A Nanobody for One Face of a Helix-Turn-Helix Domain

The problem at this site was a mixed surface. Its helices offered a greasy patch, made of Leu5, Ala8, Ile9, Leu11 and the ring of Tyr12, and set charges of both signs around it: Lys7, Arg10 and Arg28 on one side of the ledger, Glu14 and Glu35 on the other. A binder had to cover the grease without burying a charge that had no partner.

The target was a Cro/C1-type helix-turn-helix domain from Romboutsia, possibly one domain of a longer protein; domains of this family typically bind DNA. Everything here, structures and outcomes alike, was computed by a structure prediction model, and no assay has tested any of it.

Target sequence: MDRKLLKAIRLYKEYSQNEMAAVLGISRKMYGLKEGGKKDFTVSDVVKIKNHLELSLDDVNKIFFAEIIAK

The binder was a nanobody of 119 residues, numbered straight along the chain rather than by an antibody scheme.

Starting nanobody: QVQLQESGGGLVQAGGSLRLSCAASGITISDAVIAWYRQTPGKQRERIAIIVIDTFIRYVDSVKGRFTISRDDAKNTMYLQMNSLIPEDTAVYYCNLIRETPDGIESFWGRGTQVTVSS

Predicted complex (target, then binder):
Amino acid sequence: MDRKLLKAIRLYKEYSQNEMAAVLGISRKMYGLKEGGKKDFTVSDVVKIKNHLELSLDDVNKIFFAEIIAK
Amino acid sequence: QVQLQESGGGLVQAGGSLRLSCAASGITISDAVIAWYRQTPGKQRERIAIIVIDTFIRYVDSVKGRFTISRDDAKNTMYLQMNSLIPEDTAVYYCNLIRETPDGIESFWGRGTQVTVSS
Repeated sequence: MDRKLLKAIRLYKEYSQNEMAAVLGISRKMYGLKEGGKKDFTVSDVVKIKNHLELSLDDVNKIFFAEIIAK
Repeated sequence: QVQLQESGGGLVQAGGSLRLSCAASGITISDAVIAWYRQTPGKQRERIAIIVIDTFIRYVDSVKGRFTISRDDAKNTMYLQMNSLIPEDTAVYYCNLIRETPDGIESFWGRGTQVTVSS
């Protein structure tokens, strides 16, 4: 997973960690742990992030599935 | 107090080049998202170039390949190199600096510098 790329796209689209946490239904602290690499994103998290940030499938592959492995 | 100051604007003929500078004080640009915006009368400001993280750089299509955003962390200054200018590039150009805090995103703006491209 490329967590720096996720952070870059989030900030490029002007979303705070609080806003992303609300989308996932978790605390801002938990979102920070996930984006920082201390906790994993679930498949449900990935779907919500893709829809909210309007990511292309290519972006999803680059961020979450660097070796093109679907979950 | 955070202050951003643009310089390098002016009048230039179509096909020409300009380099805009934005000097920052009261904030360190290496820790921030840096961007250039432009605004024509009657329109909203448009973000045209951004550096989010060291190598994440994006441009709007209308300037891609002609404009280059960069920064010099030692001088605490960001730049916009503008090549192959066209009259449609005429605008007030603003530098923008964004700092993320736990509670949200803080945004800081320069005063703007006029760029006028004559045909």

In the starting model, the nanobody's second loop, CDR2, covered the greasy patch. Its Phe56 reached target residues Leu5, Ala8, Ile9 and Tyr12, Val52 sat against Ala8, Leu11 and Tyr12, and Ile50 and Arg58 both lay on Tyr12. Val33 in CDR1 touched Leu11. Framework Arg47 paired with Glu14 and hydrogen-bonded to the backbone of Tyr12. In CDR3, Glu100 paired with target Arg10, and Ile105 rested on Glu14 and Ser16. This was the first baseline, and each mutant was built on the best design so far.

The first mutant carried E100D, in CDR3. With this substitution, the nanobody's engagement with the target was predicted to be enhanced, by a clear margin, and the mutant became the baseline. Glu100 had formed a salt bridge with target Arg10. Asp100 kept that bridge and also touched Leu11, as did the binder's Ile105, although the new acid lay close to the like charge of Glu35. My inference is that the shorter acid kept the needed charge and fitted the site better.

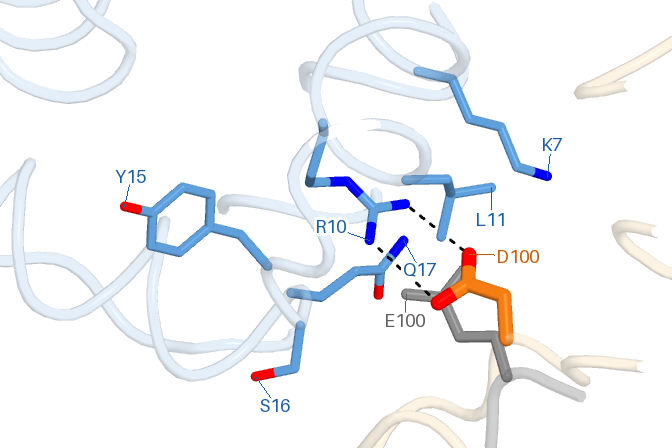
Close-up of E100D, with the old side chain gray, the new one orange, and target residues Lys7, Arg10, Leu11, Tyr15, Ser16 and Gln17 blue. Here and below, any dashes link polar atoms that lie close in one sampled model; the description keeps to bonds found in a majority of the models.

Next came I50M and V52I in CDR2, together with D100I in CDR3. Predicted binding to the target went in one direction, steeply downward, and the baseline stood. Before the change, Ile50 lay on Tyr12, Val52 covered Ala8, Leu11 and Tyr12, and Asp100 paired with Arg10. Afterward the model could not settle on a reliable arrangement, so there were no new contacts to read. Losing the acid opposite Arg10 probably hurt, but the three substitutions were never separated.

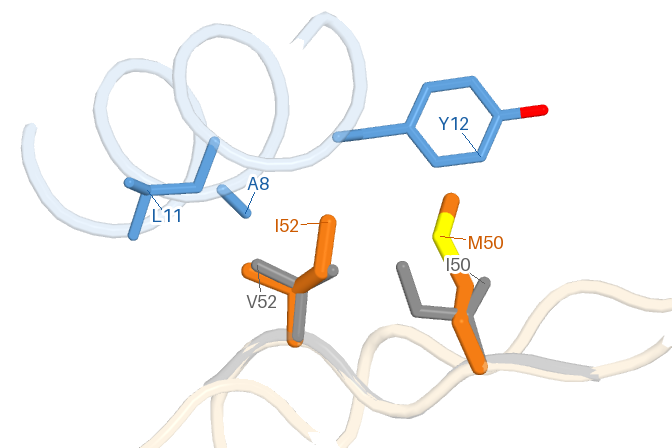
Close-up of V52I and I50M laid onto the earlier design's pose, with target residues Ala8, Leu11 and Tyr12.

The third mutant combined I50Y and R58I, both in CDR2, with D100M in CDR3. It was predicted to engage the target far less tightly than the baseline did, and it was set aside. In the baseline, Ile50 and Arg58 had shared the ring of Tyr12, while Asp100 held Arg10. The mutant gave no trustworthy pose. Methionine carries no charge to answer an arginine, which may be part of the reason, though the blame can't be divided among the three.

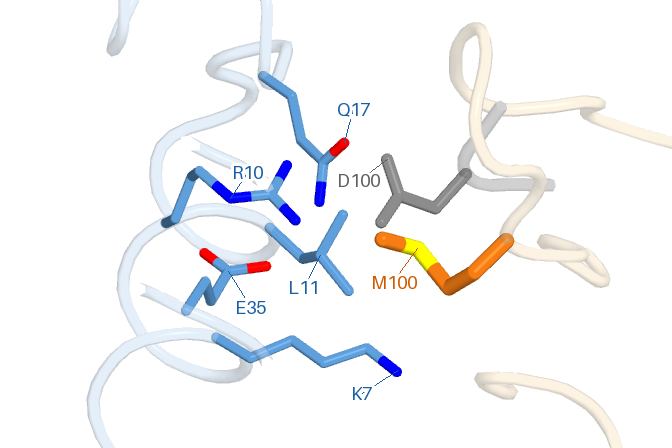
Close-up of D100M, with target residues Lys7, Arg10, Leu11, Gln17 and Glu35.

Then a single substitution, D103E, in CDR3. The way I see it, this was a predicted non-event for binding, and the baseline did not move. Asp103 had only grazed target Asn18, and Glu103 did the same. The charge was unchanged and the side chain one carbon longer, at a spot where there was little contact to win or lose.

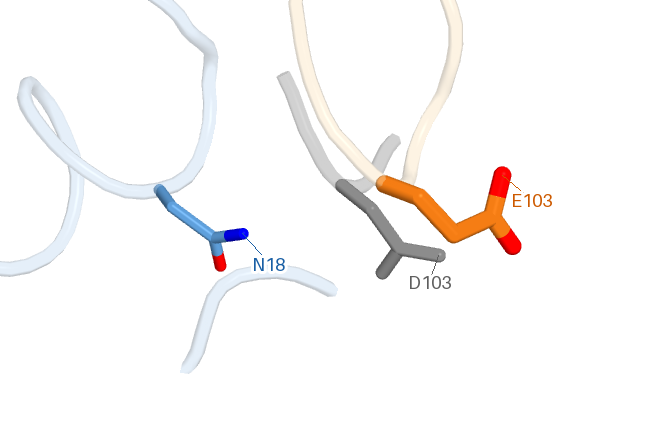
Close-up of D103E, with target residue Asn18.

One position earlier in CDR3 came P102D. With it, the binder's engagement with the target was predicted to be preserved, no better and no worse, so the baseline stayed. Pro102 had rested against target Arg28. Asp102 kept that contact and added a salt bridge to the same arginine. Opposite charges belong together, yet the bridge brought no predicted gain. Perhaps it was too exposed to water to count for much.

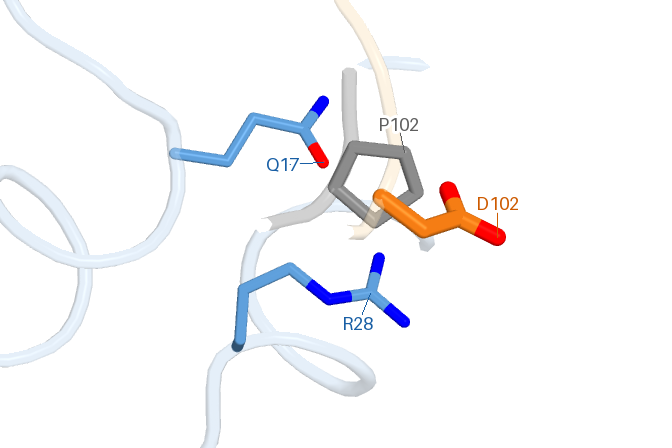
Close-up of P102D, with target residues Gln17 and Arg28.

The following mutant carried I53Q and R58D in CDR2 and D100M in CDR3. For predicted binding the direction was downward again, and by a large step, so the baseline held. Ile53 had touched Lys7 and Ala8, Arg58 had lain on Tyr12, and Asp100 had bridged to Arg10. None of this could be followed into the mutant, whose pose was unreliable. The trio removed one charge that had a partner and reversed another, a plausible cause, but no single substitution can be singled out.

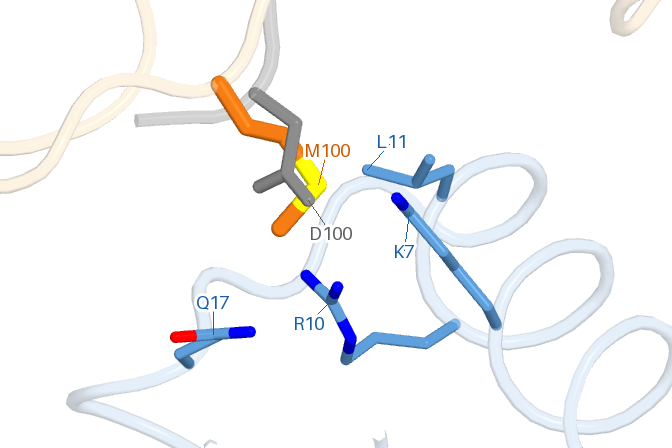
Close-up of D100M laid onto the earlier design's pose, with target residues Lys7, Arg10, Leu11 and Gln17.

Back at position 103, D103H was tried alone. This mutant was predicted to engage the target about as tightly as the baseline did, and it was not carried forward. His103 brushed Asn18 just as lightly as Asp103 had. Swapping an acid for an imidazole ring changed nothing that mattered in the model, presumably because the side chain did so little there.

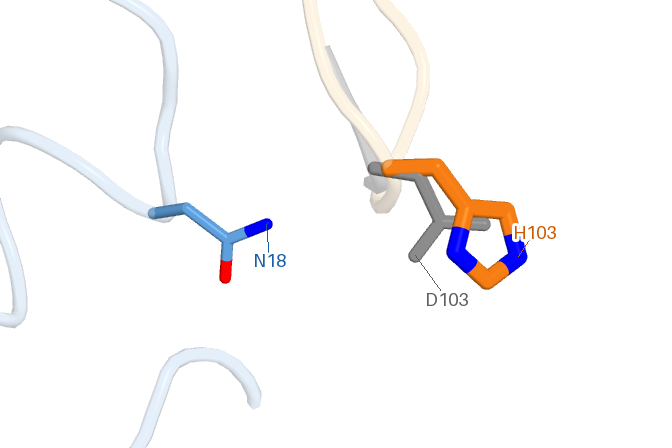
Close-up of D103H, with target residue Asn18.

D103N followed at the same place. I would call it another expected non-event for binding, and the baseline was kept. Asn103 made the same faint contact with Asn18. An amide of nearly the same size replaced the acid, so the negative charge at 103 seemed not to be needed.

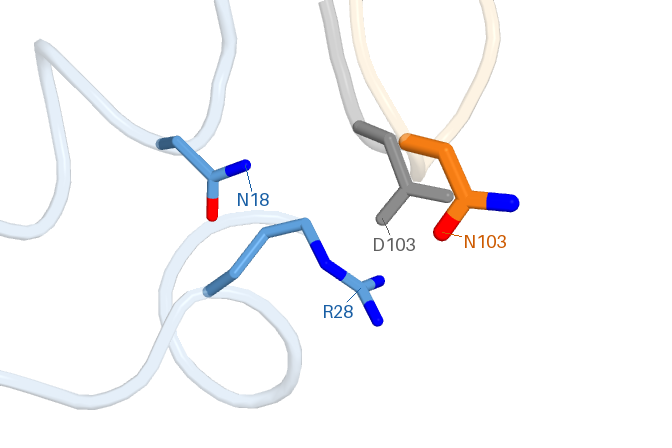
Close-up of D103N, with target residues Asn18 and Arg28.

Next door in CDR3, G104Y put a large aromatic side chain where there had been none. The nanobody's engagement with the target was predicted to be preserved, and the baseline stayed as it was. Tyr104 touched Ser16 no more firmly than Gly104 had. Around it, the binder's Ile98 came to rest on Glu14, Asp103 formed a salt bridge with Arg28, and Asp100 was no longer crowded by Glu35. Those shifts look favorable on paper, and the contacts don't explain why they added nothing.

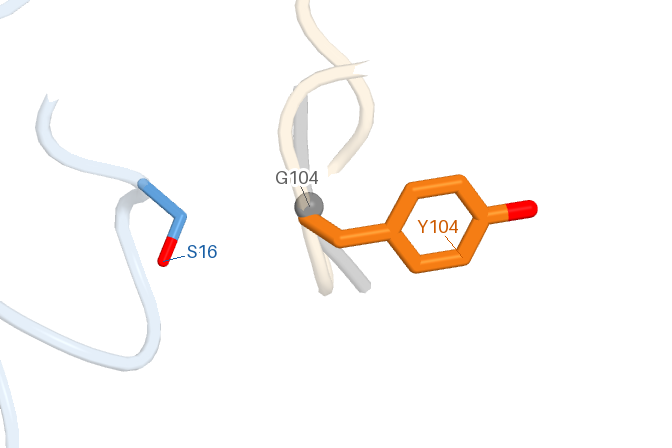
Close-up of G104Y, with target residue Ser16.

The next mutant joined F56S in CDR2 to D103E and I105T in CDR3. Predicted binding moved sharply downward, and the mutant was dropped. Phe56 had covered Leu5, Ala8, Ile9 and Tyr12, the widest reach of any CDR2 side chain, and Ile105 had rested on Leu11, Glu14, Tyr15 and Ser16. The model found no dependable pose once they were replaced. D103E had been neutral alone, so suspicion falls on the other two, both of which traded a greasy side chain for a small polar one. Which of them mattered more is unknown.

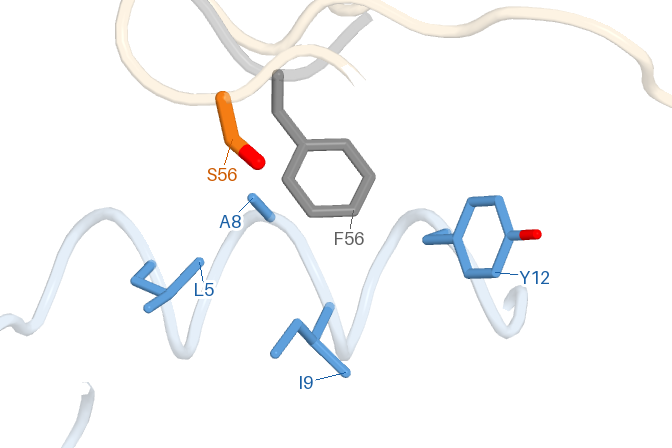
Close-up of F56S, with target residues Leu5, Ala8, Ile9 and Tyr12.

Another triple followed: I50W and R58H in CDR2, with I105Q in CDR3. It was predicted to hold the target much less tightly than the baseline did, and the baseline remained. Ile50 and Arg58 had both been in contact with Tyr12, and Ile105 with Leu11, Glu14, Tyr15 and Ser16. No confident arrangement came back. Tryptophan is far bulkier than isoleucine, and glutamine is polar where the surface is partly greasy; either could have done harm.

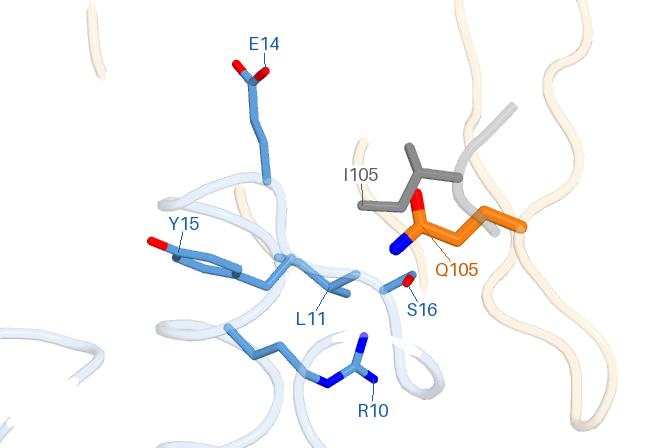
Close-up of I105Q, with target residues Arg10, Leu11, Glu14, Tyr15 and Ser16.

The twelfth mutant kept to CDR3, with P102D, D103E and I105L together. To my eye this was a predicted gain for binding, a clear one, and it became the new baseline. Asp102 touched Arg28, formed a salt bridge with it, and hydrogen-bonded to Asn18 through its own backbone. Glu103 still only skimmed Asn18. Leu105 kept Glu14, Tyr15 and Ser16 but gave up Leu11. The first two substitutions had each been neutral alone, which points toward I105L or a joint effect, but I105L was never tried by itself.

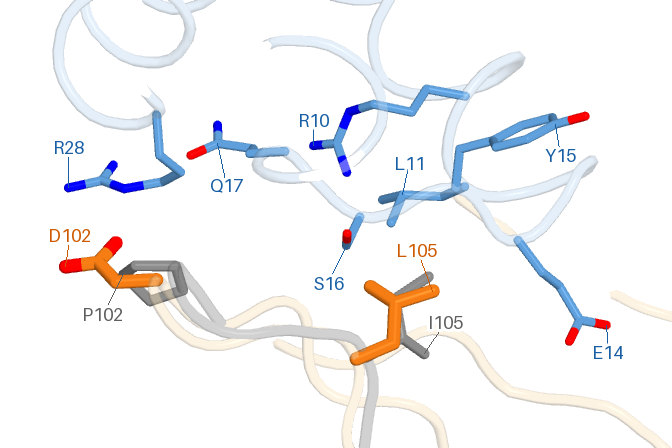
Close-up of I105L and P102D, with target residues Arg10, Leu11, Glu14, Tyr15, Ser16, Gln17 and Arg28.

L105F then tested the same position alone, against the new leucine. The binder's engagement with the target was predicted to be badly impaired, and Leu105 stayed. The contacts don't explain this one: Phe105 kept Glu14, Tyr15 and Ser16, and even regained Leu11. An aromatic ring is bulkier and stiffer than leucine, so a poor fit is possible, but that is only a guess.

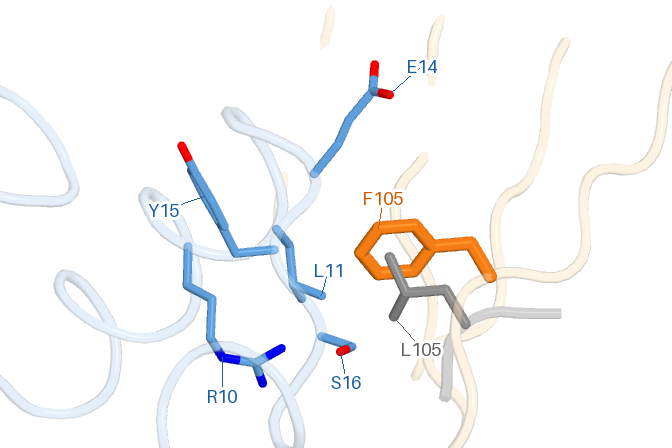
Close-up of L105F, with target residues Arg10, Leu11, Glu14, Tyr15 and Ser16.

In CDR2, I53T was made alone. Predicted binding went upward, plainly so, and the mutant became the baseline. Ile53 had rested on target Lys4 and Ala8, while Thr53 made only slight contact with Ala8. So the prediction improved as contact shrank. One reading is that a smaller, more polar side chain suited a spot beside a charged lysine better than a greasy one did.

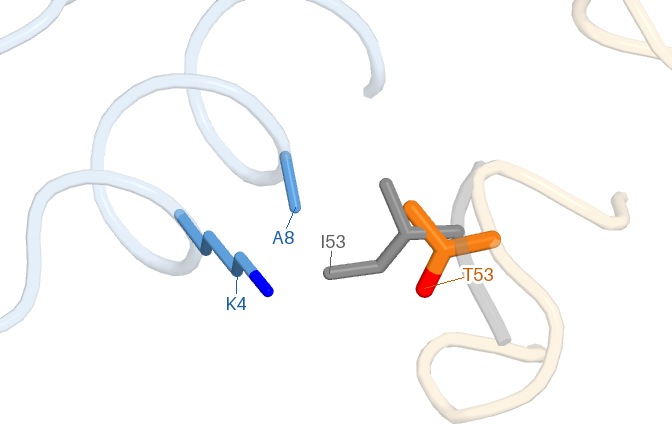
Close-up of I53T, with target residues Lys4 and Ala8.

After that came I50R in CDR2 with D100T and L105F in CDR3. This mutant was predicted to engage the target far less tightly than the baseline did, and it went no further. Ile50 had lain on Tyr12, Asp100 had paired with Arg10, and Leu105 had touched Glu14, Tyr15 and Ser16. The pose could not be trusted afterward. L105F had already failed alone, which may be enough to account for the loss; what the other two added can't be told.

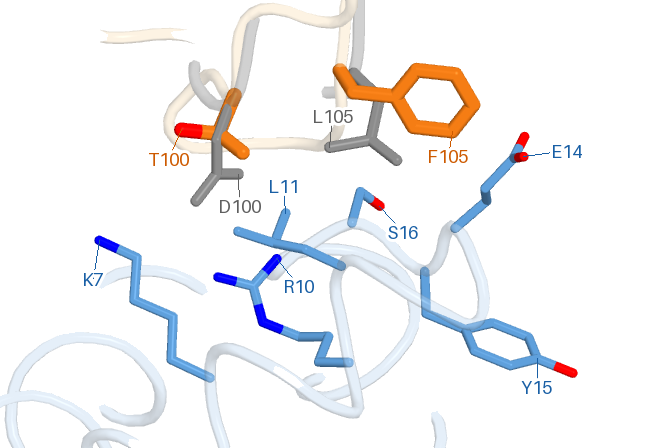
Close-up of L105F and D100T laid onto the earlier design's pose, with target residues Lys7, Arg10, Leu11, Glu14 and Tyr15, and Ser16.

The next mutant changed A32N in CDR1 and I98T and S107N in CDR3. I read it as a predicted gain for binding, again a clear one, and it was carried forward. The contacts offer no explanation. Ala32 and Ser107 had no steady contact with the target, and neither did their replacements, while Ile98 had rested on Glu14 and Thr98 let it go. All three new side chains are polar, which may suit places at the margin of the interface, but the three were not separated.

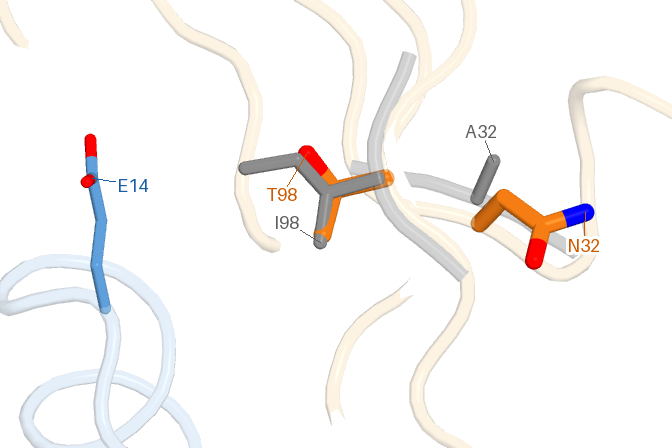
Close-up of I98T and A32N, with target residue Glu14.

The last mutant carried I50L and R58K in CDR2 and D100Y in CDR3. With these, the nanobody's engagement with the target was predicted to be severely impaired, and the baseline stood. Ile50 and Arg58 had both lain on Tyr12, and Asp100 had bridged to Arg10. The model again gave no reliable pose. Leucine and lysine are mild replacements, so the loss of the acid facing Arg10 is the likelier cause, though this remains an inference.

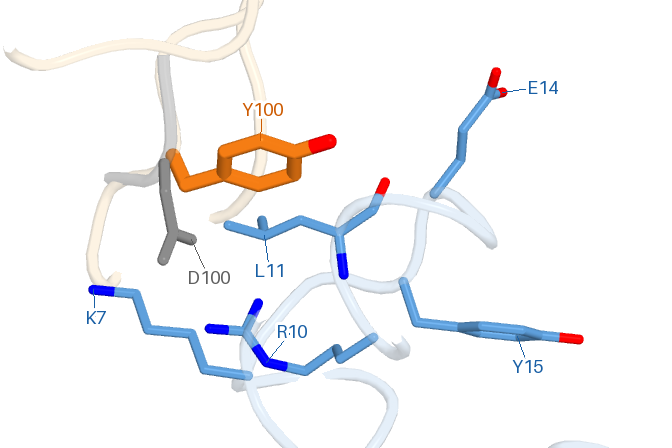
Close-up of D100Y laid onto the earlier design's pose, with target residues Lys7, Arg10, Leu11, Glu14 and Tyr15.

The overall best was therefore the mutant with A32N, I98T and S107N, built on E100D, the P102D, D103E and I105L trio, and I53T. It was predicted to bind far better than the starting nanobody.

Final nanobody: QVQLQESGGGLVQAGGSLRLSCAASGITISDNVIAWYRQTPGKQRERIAIIVTDTFIRYVDSVKGRFTISRDDAKNTMYLQMNSLIPEDTAVYYCNLTRDTDEGLENFWGRGTQVTVSS

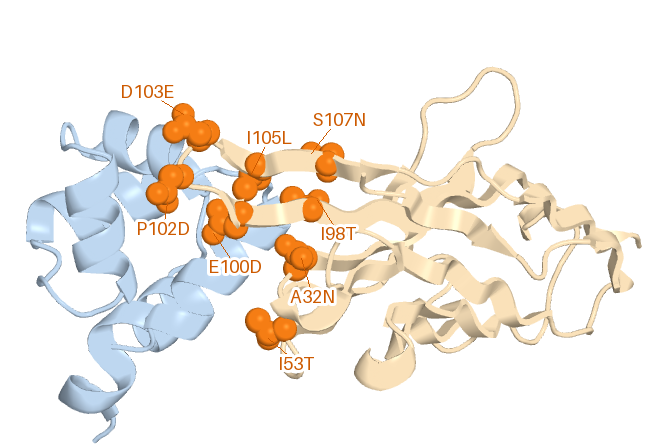
The whole final complex, with the target pale blue, the binder pale orange, and the side chains that differ from the start shown as orange spheres.

What, then, did this target want from a binder? The predictions favored an acid at binder position 100, facing target Arg10, and aspartate over glutamate. Every uncharged replacement there fell far behind, though always in company with other substitutions. They also favored keeping CDR2 as it was over the greasy patch: Ile50, Val52, Phe56 and Arg58 around Tyr12 and its neighbors. Each change at those four positions came in a losing group, so the case for them is consistent but not isolated. Val33 on Leu11, and Arg47 with Glu14 and Tyr12, were never varied, and the sensible course is to leave them alone.

At position 105 the predictions favored a greasy, non-aromatic side chain. Leucine arrived in a winning group, phenylalanine lost badly on its own, and threonine and glutamine lost in groups. Position 53 favored a small polar threonine over isoleucine; glutamine appeared there only in a losing group. Position 102 accepted an aspartate facing Arg28, neutral alone and part of a winning trio. Position 103 tolerated acid, amide or imidazole, and position 104 tolerated a tyrosine, so neither is a promising place to look for gains.

The things to avoid, on these predictions, are removing the acid opposite Arg10, putting an aromatic ring at 105, and disturbing several core positions at once. The broader lesson is to be wary of counting contacts: L105F kept its contacts and lost, while I53T gave some up and gained.